Scientist: The surface this binder covers on GTP pyrophosphokinase is mostly helical, with an adjoining loop. The binder is a 69-residue miniprotein.

The target sequence is MTLQEQLIRATGIAAEAHTGQFDKNGQPYLGHVVRVMSAGHTLKEKIAGVLHDVVEDSAWTFEALTNEGFSPEIVEAVKALTHDESETYGEYLVRLAKNPLAVRVKLNDLTDNMDIRRLKELDDKAVARIRRYLNAYKFLTESPTLQTE

The starting binder is QSLFSEKDIQEIADYLIKVARRKAKKNPGKGKQALFFAVWVIRALRSDDDDDDADDDDDDDDDAARRRQ

The predicted pose of the binder on its target:
């Protein structure tokens, strides 16, 4: 598949996977998905962005994505973006930081998650989440992977 | 520097509309969500053409937004 064909396929998969899901503010999760896709500057960033939670939040697997014809670079980025229950959040970020495409997509994910204009309330739980996201963002922007070239 | 031709955007739209119709058969609220996603995707891809989109936002459905399912 070309990158354009991969994006077409990816949007369909995300629609299948995320329709009926809601974010913490009760809004359709697909809104988050499209905003992360839109923030990508390249086709690869858009494809990985629209797919970034598909394995984590649905029955899709990394093998199924490969069998659909997604390129290895895209599948590896989605693997890097997927938090494994066996990892702490810190361990997850260290692993993710080794993948340049995943870092770019994760920064877009964190940016969307930190957009407090969409919060119903800024309660203590929301503050704690925002603090964690900001720390992750700083960690990744200081990563050697982004500092190459 | 258009990443997508109008033909590419139309193919995405056609595909996502098929998904929305399938979801609507099981649950009309899910059909609506999938259709809104199709619209959002198309608008996002057109704005990447280095130009503004036309805001076609008319009236809000200020109470039709019941999240039925």
């Amino acid at each position: 598949m070309t990158l354009q064909e991969q994006l077409i396929r990816a949007t369909g998969i995300a629609a299948e996977a995320h329709t009926g899901q809601f974010d913490k503010n009760g809004q359709p999760y697909l809104g988050h998905v499209v905003r992360v896709m839109s923030a990508g500057h390249t086709l690869k960033e858009k494809i990985a962005g629209v797919l970034h939670d598909v394995v984590e939040d649905s029955a899709w697997t990394f093998e199924a994505l490969t069998n659909e014809g997604f390129s290895p670079e895209i599948v590896e980025a989605v693997k890097a973006l997927t938090h494994d229950e066996s990892e702490t959040y810190g361990e997850y970020l260290v692993r993710l930081a080794k993948n340049p495409l995943a870092v770019r997509v994760k920064l877009n994910d964190l940016t969307d998650n930190m957009d407090i204009r969409r919060l119903k309330e800024l309660d203590d739980k929301a503050v704690a989440r925002i603090r964690r996201y900001l720390n992750a963002y700083k960690f990744l922007t200081e990563s050697p992977t982004l500092q190459t070239e | 520097q258009s990443l997508f031709s109008e033909k590419d955007i139309q193919e995405i739209a056609d595909y996502l509309i098929k998904v929305a119709r399938r979801k609507a058969k099981k649950n009309p609220g899910k059909g609506k969500q999938a259709l809104f996603f199709a619209v959002w995707v198309i608008r996002a891809l057109r704005s990447d053409d280095d130009d503004d989109d036309a805001d076609d936002d008319d009236d809000d459905d200020d109470d039709a937004a019941r999240r039925r399912q």

Colleague: The binder lays two helices across that surface. The structures and binding effects I describe are computed, not measured. Each step is compared with the best design so far.

Scientist: Does I12→L, in the binder's first helix, leave binding better or worse?

Colleague: Better, as predicted, so it stays. Both side chains pack against target I8. Binder L3, F4 and D8 gain contacts while V19 loses some, so leucine's different branching may help its neighbours settle.

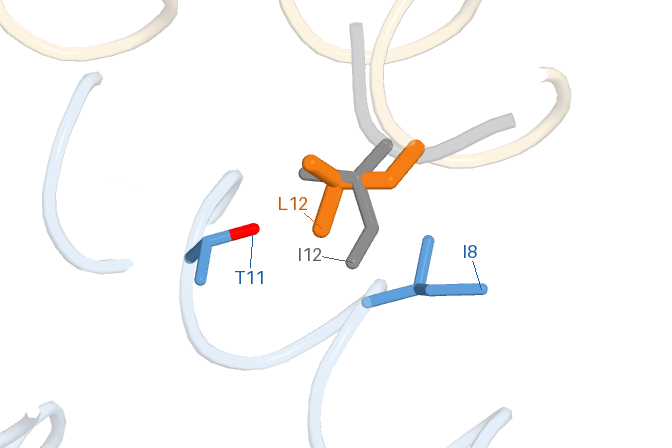
I12→L by target I8 and T11, with the old side chain gray, the new one orange and target residues blue. Here and below, any dashes link polar atoms that lie close in one sampled model; the description keeps to bonds found in a majority of the models.

Scientist: Does the binder bind better with L3→M, F37→I and L45→F?

Colleague: No, the prediction is far worse, with no reliable placement. Binder L3 and L45 originally touch target K46, among others, and F37, in the second helix, sits against target T11, A15, L30, V33 and V34. This step cannot separate the three changes.

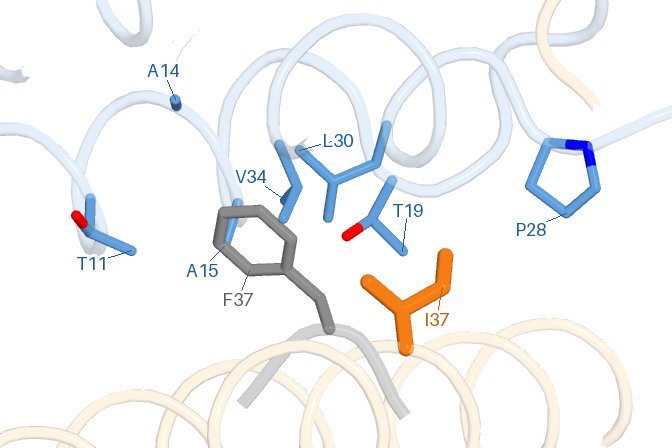
F37→I among target T11, A15, L30 and V34.

Scientist: Do K23→R, K30→G and F37→Y improve affinity?

Colleague: No, predicted affinity is much poorer. Arginine trades lysine's hold on target E16 for a hydrogen bond to the T19 backbone. Glycine gives up packing on target T19 and G20. Tyrosine bonds to the target T11 backbone but loses V33, and its hydroxyl may suit that greasy patch poorly. Any could contribute.

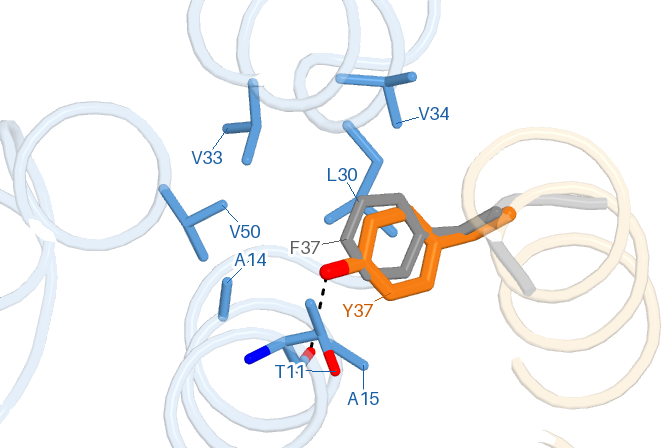
F37→Y among target T11, A15, L30, V33 and V34.

Scientist: Does the K30→L variant hold on more tightly?

Colleague: In the model, yes, and it is kept. Lysine touches target T19 and G20, leucine just T19. The binder shifts, with V19 packing on target E16 and K23 forming a salt bridge to it. Leucine favors helices and may seat this region better.

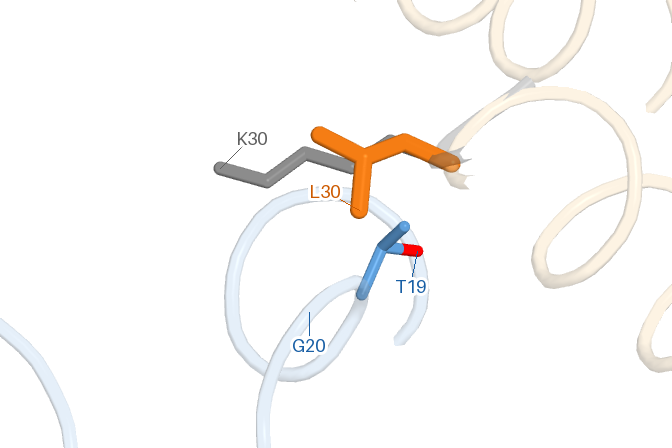
K30→L beside target T19 and G20.

Scientist: How do you rate K23→E, F37→L and Q69→E?

Colleague: Very harmful, the prediction says, and the binder's position becomes uncertain. The changes put an acid facing target E16, remove the aromatic ring and alter a tail residue that hydrogen-bonds to target N113. Their shares are unclear.

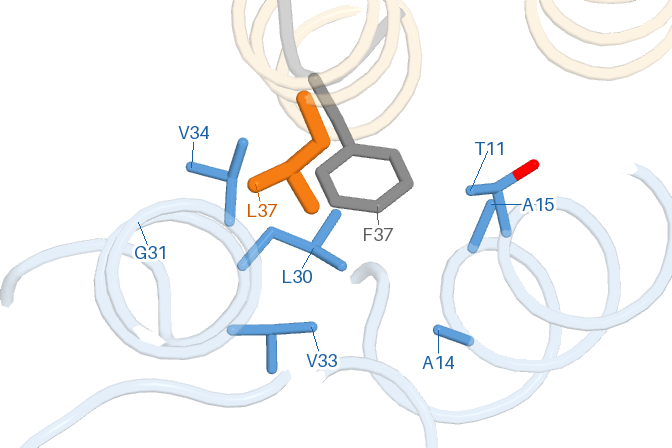
F37→L among target T11, A15, L30, V33 and V34.

Scientist: Is binding better or worse with D62→K, in the binder's acidic tail?

Colleague: Neither; predicted binding is about equal. Aspartate only grazes target R35 and R118, and lysine finds no lasting partner as the binder shifts.

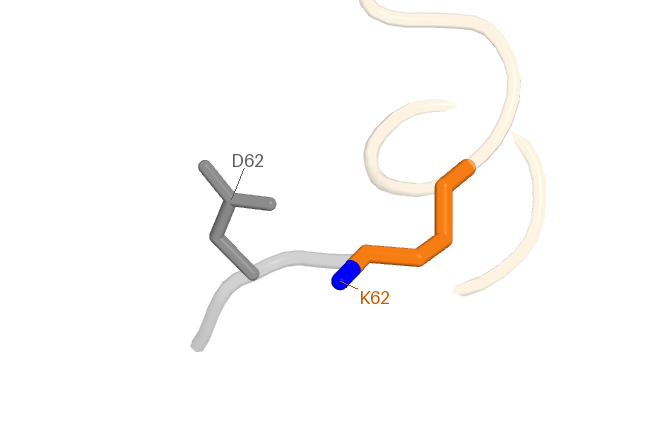
D62→K, with no target residue close enough to draw.

Scientist: Does it bind better with A64→V?

Colleague: No, about the same in the model, though the pose moves. Neither side chain stays against the target, so the added bulk presumably has nothing to cover.

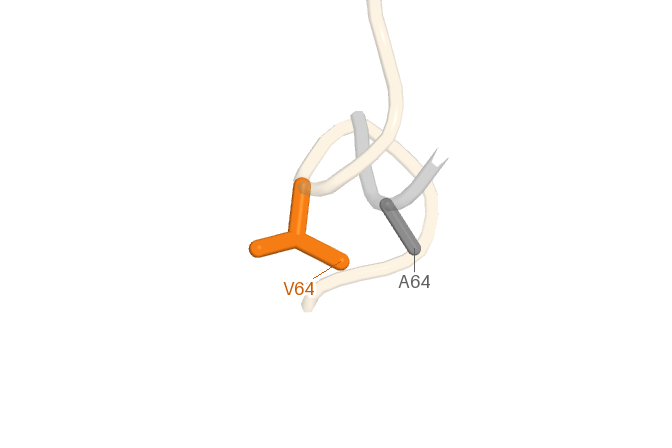
A64→V, with no target residue close enough to draw.

Scientist: Does D63→E give better affinity?

Colleague: No, computed affinity is about equal. The longer acid loses a glancing contact with target R118, and binder W40 slips off target G31. None of these tail changes is kept.

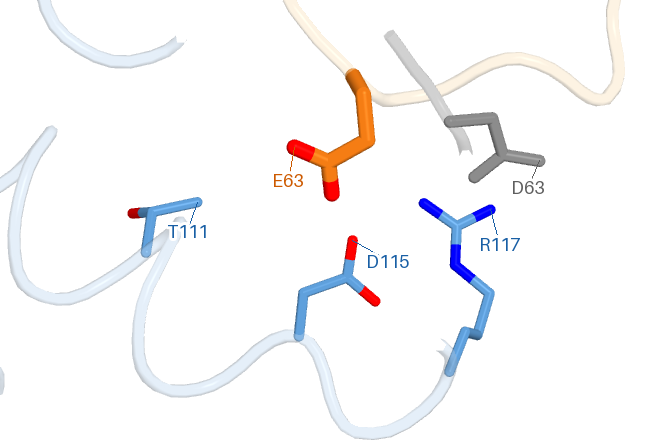
D63→E near target T111, D115 and R117.

Scientist: Do A34→N, R68→N and Q69→I tighten the grip?

Colleague: No, the modelled grip loosens greatly, leaving no dependable pose. Binder A34 and R68 originally just brush target T19 and K24, and isoleucine cannot make Q69's side-chain hydrogen bonds, a possible cost at target N113. Asparagine might also unsettle the second helix, but the cause is unresolved.

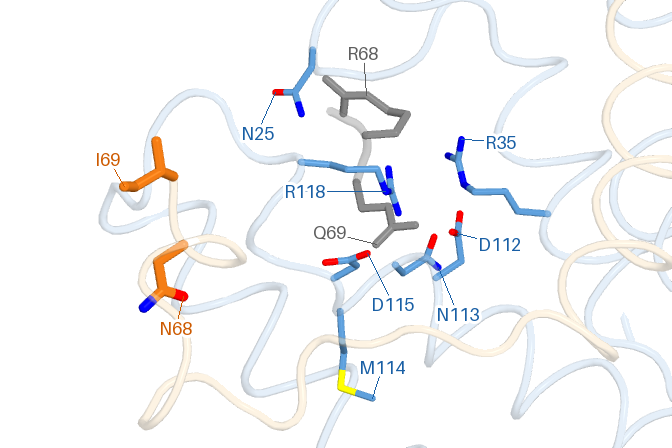
Q69→I and R68→N near target N25, R35, N113 and R118.

Scientist: How would you rate W40→I with R68→H?

Colleague: Harmful, by the prediction. Tryptophan, in the second helix, covers target G31, V34 and R35, while isoleucine reaches only V34. Histidine loses the faint contact with target K24. The binder shifts, and its L12 picks up target T11, but the pair is dropped.

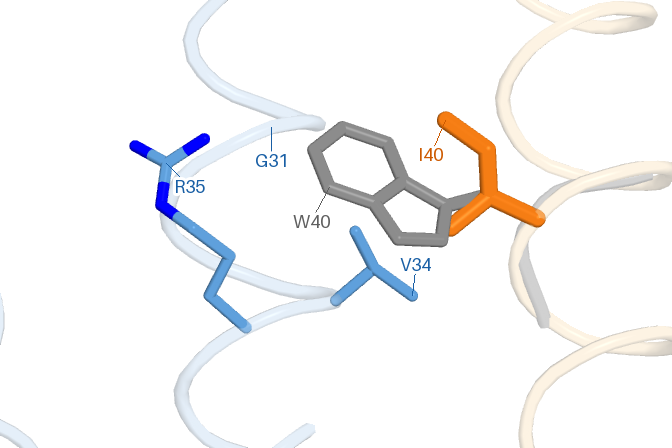
W40→I beside target G31, V34 and R35.

Scientist: Do D8→E and W40→Q leave binding better or worse?

Colleague: Better, in the model, and both are carried forward. Glutamate, in the first helix, keeps aspartate's contact with target Q4. Glutamine touches only target V34, as isoleucine does, so lost tryptophan coverage alone cannot explain the previous step. The pose shifts, binder L3 makes a backbone hydrogen bond to target Q4, and binder V41 reaches target T11. Neither change can take sole credit.

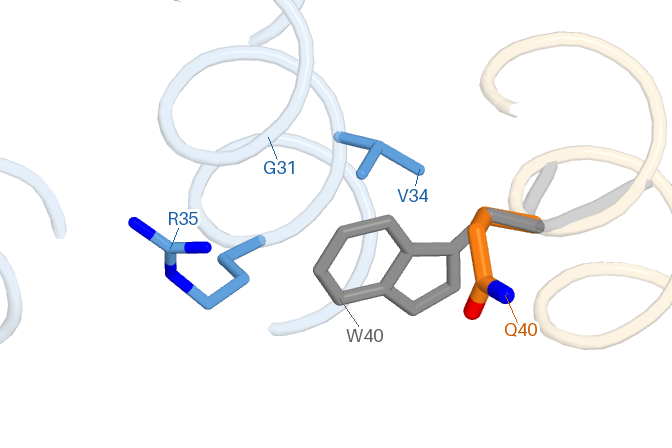
W40→Q beside target G31, V34 and R35.

Scientist: Does it bind better with K32→R?

Colleague: No, predicted binding is about the same. This second-helix position keeps its charge and stays clear of the target. Binder V41 and L45 lose some packing, at no evident cost.

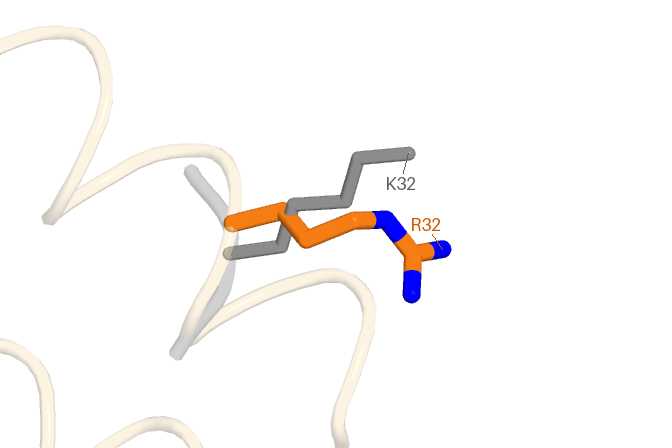
K32→R, with no target residue close enough to draw.

Scientist: Does D57→E raise affinity?

Colleague: No, the computed affinity is similar. Neither acid, out in the tail, has a stable partner on the target.

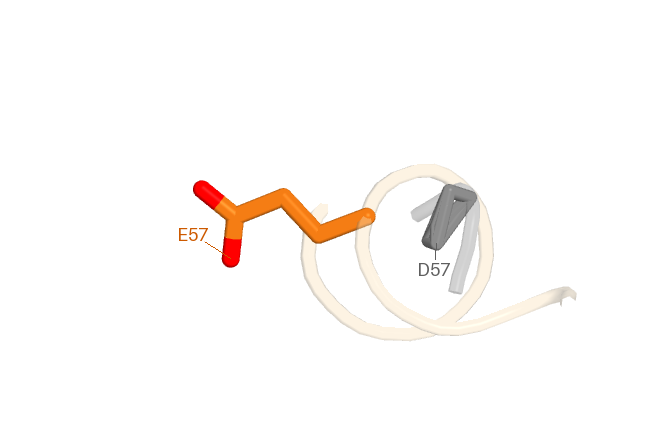
D57→E, with no target residue close enough to draw.

Scientist: Does F37→I by itself hold on more tightly?

Colleague: No, its predicted grip is far looser, with no trustworthy pose. This change alone is enough to do the damage. Phenylalanine spans target T11, A15, L30, V33 and V34, and the smaller, branched isoleucine probably cannot fill that space, although it too is hydrophobic.

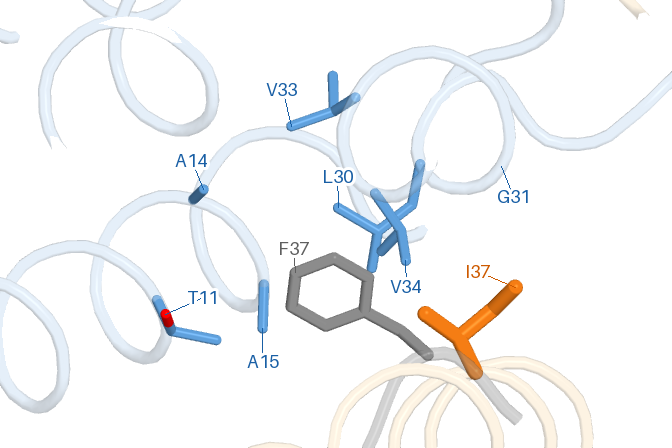
F37→I among target T11, A15, L30, V33 and V34.

Scientist: What is your rating of L3→V with Q33→E?

Colleague: Neutral, as modelled, so neither is kept. Valine retains target Q4 and L43 but loses K46. Glutamate, in the second helix, preserves the hydrogen bond to the target G20 backbone and the packing on P28, and adds T19 and L30. Binder V41 and L45 give up some packing.

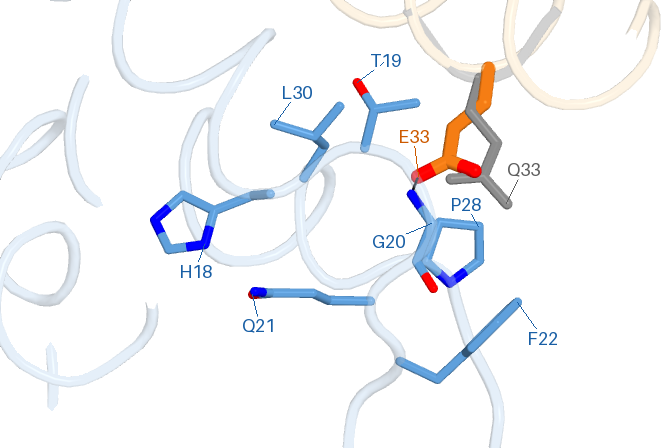
Q33→E by target T19, G20, P28 and L30.

Scientist: Is F4→W better or worse for binding?

Colleague: Neither, according to the prediction. Both rings, on the binder's opening loop, lie against target Q4, L7, I8 and L43, so phenylalanine seems large enough. Binder A44 gains target S38, while binder E8, Y15 and V41 lose contacts.

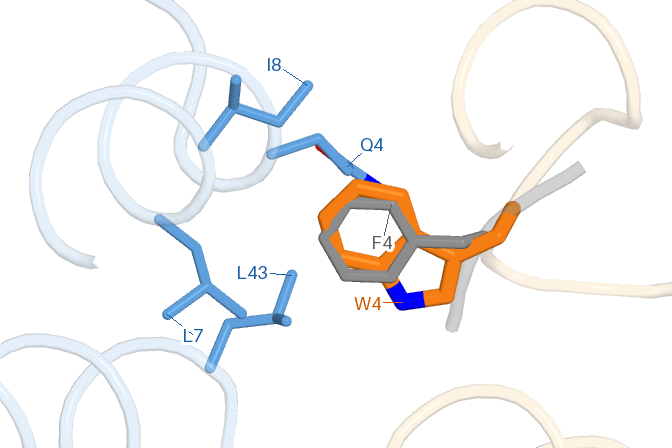
F4→W against target Q4, L7, I8 and L43.

Scientist: Does it bind better with K23→E alone?

Colleague: No, it is predicted to bind worse. Lysine, in the first helix, makes a salt bridge to target E16 and a hydrogen bond to its backbone. Glutamate keeps only target T19, and binder V19 comes away from target A15 and E16. Repulsion between the acids is a likely reason.

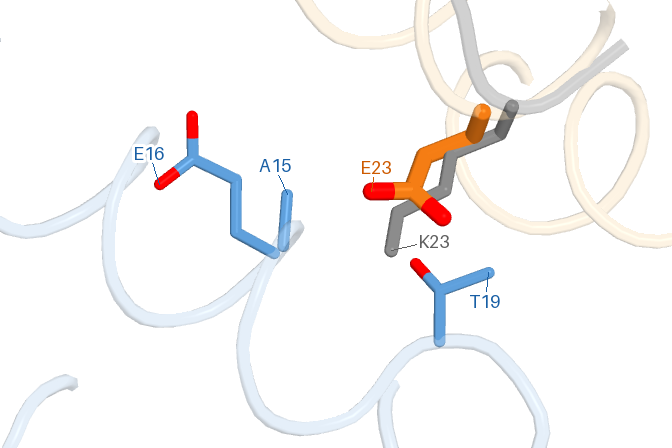
K23→E near target A15, E16 and T19.

Scientist: Do S2→P, Y15→E and Q33→E give better affinity?

Colleague: Yes, predicted affinity improves, and all three stay. Position 2 has no lasting target contact either way. At binder position 15, glutamate replaces tyrosine's hydrogen bond to target R9 with a salt bridge, still packing on I8 and G12. Binder E33 keeps target G20 and P28 and adds T19. The charge pairing is a plausible source of the gain, especially as Q33→E is neutral alongside L3→V, but no variant isolates it.

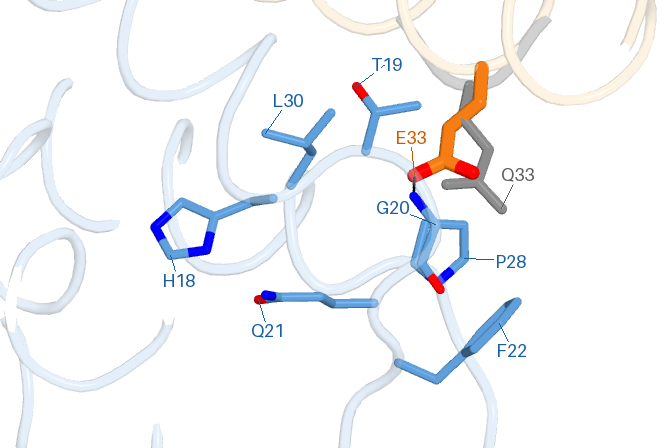
Q33→E by target T19, G20 and P28.

Scientist: Does the variant with A44→V and D57→E hold on more tightly?

Colleague: No, its modelled grip stays similar, and it is set aside. Valine, in the second helix, rests on target M37 and S38, which alanine only skims, while position 57 stays free. Added packing need not bring a gain.

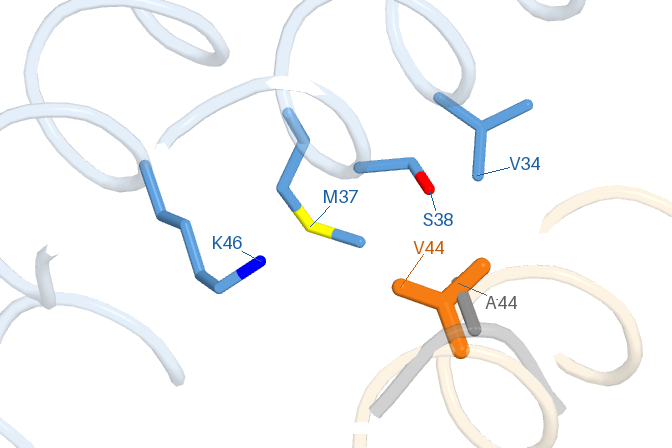
A44→V beside target M37 and S38.

Scientist: Which design is best overall?

Colleague: The one carrying S2→P, D8→E, I12→L, Y15→E, K30→L, Q33→E and W40→Q. It is predicted to bind far better than the start, with a confidently modelled interface.

Its sequence is QPLFSEKEIQELADELIKVARRKAKKNPGLGKEALFFAVQVIRALRSDDDDDDADDDDDDDDDAARRRQ

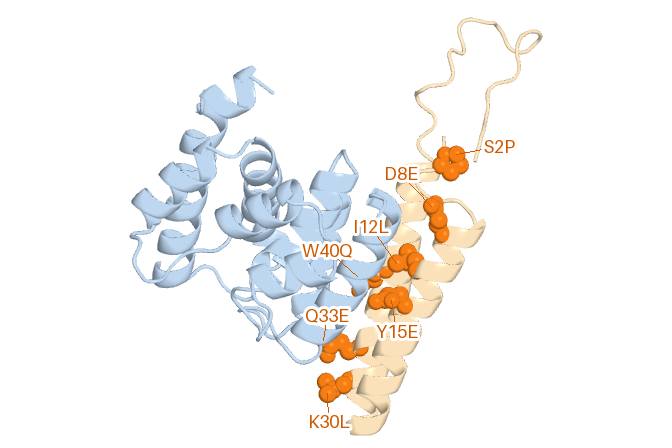
The final complex, target pale blue and binder pale orange, with side chains that differ from the start as orange spheres.

Scientist: So what does this target want from a binder?

Colleague: The predictions favor a hydrophobic core with complementary charges around it. Binder F37 covers the patch formed by target T11, A15, L30, V33 and V34, and every variant replacing it fares far worse, though only isoleucine appears alone. Binder F4, L16, V41 and L45 extend the packing over target L7, I8, T11, M37 and L43. Leucine is favored at binder position 12, against target I8, and at 30, against target T19.

Around that core, the models favor binder K23 and R22 facing target E16, with binder E15 pairing with target R9 and binder D48 with target K46. Binder position 33 can reach the target G20 backbone with glutamine or glutamate, and position 40 need not be aromatic. The predictions argue against shrinking F37 or putting an acid at binder position 23, and show no benefit from the single changes in the loose tail.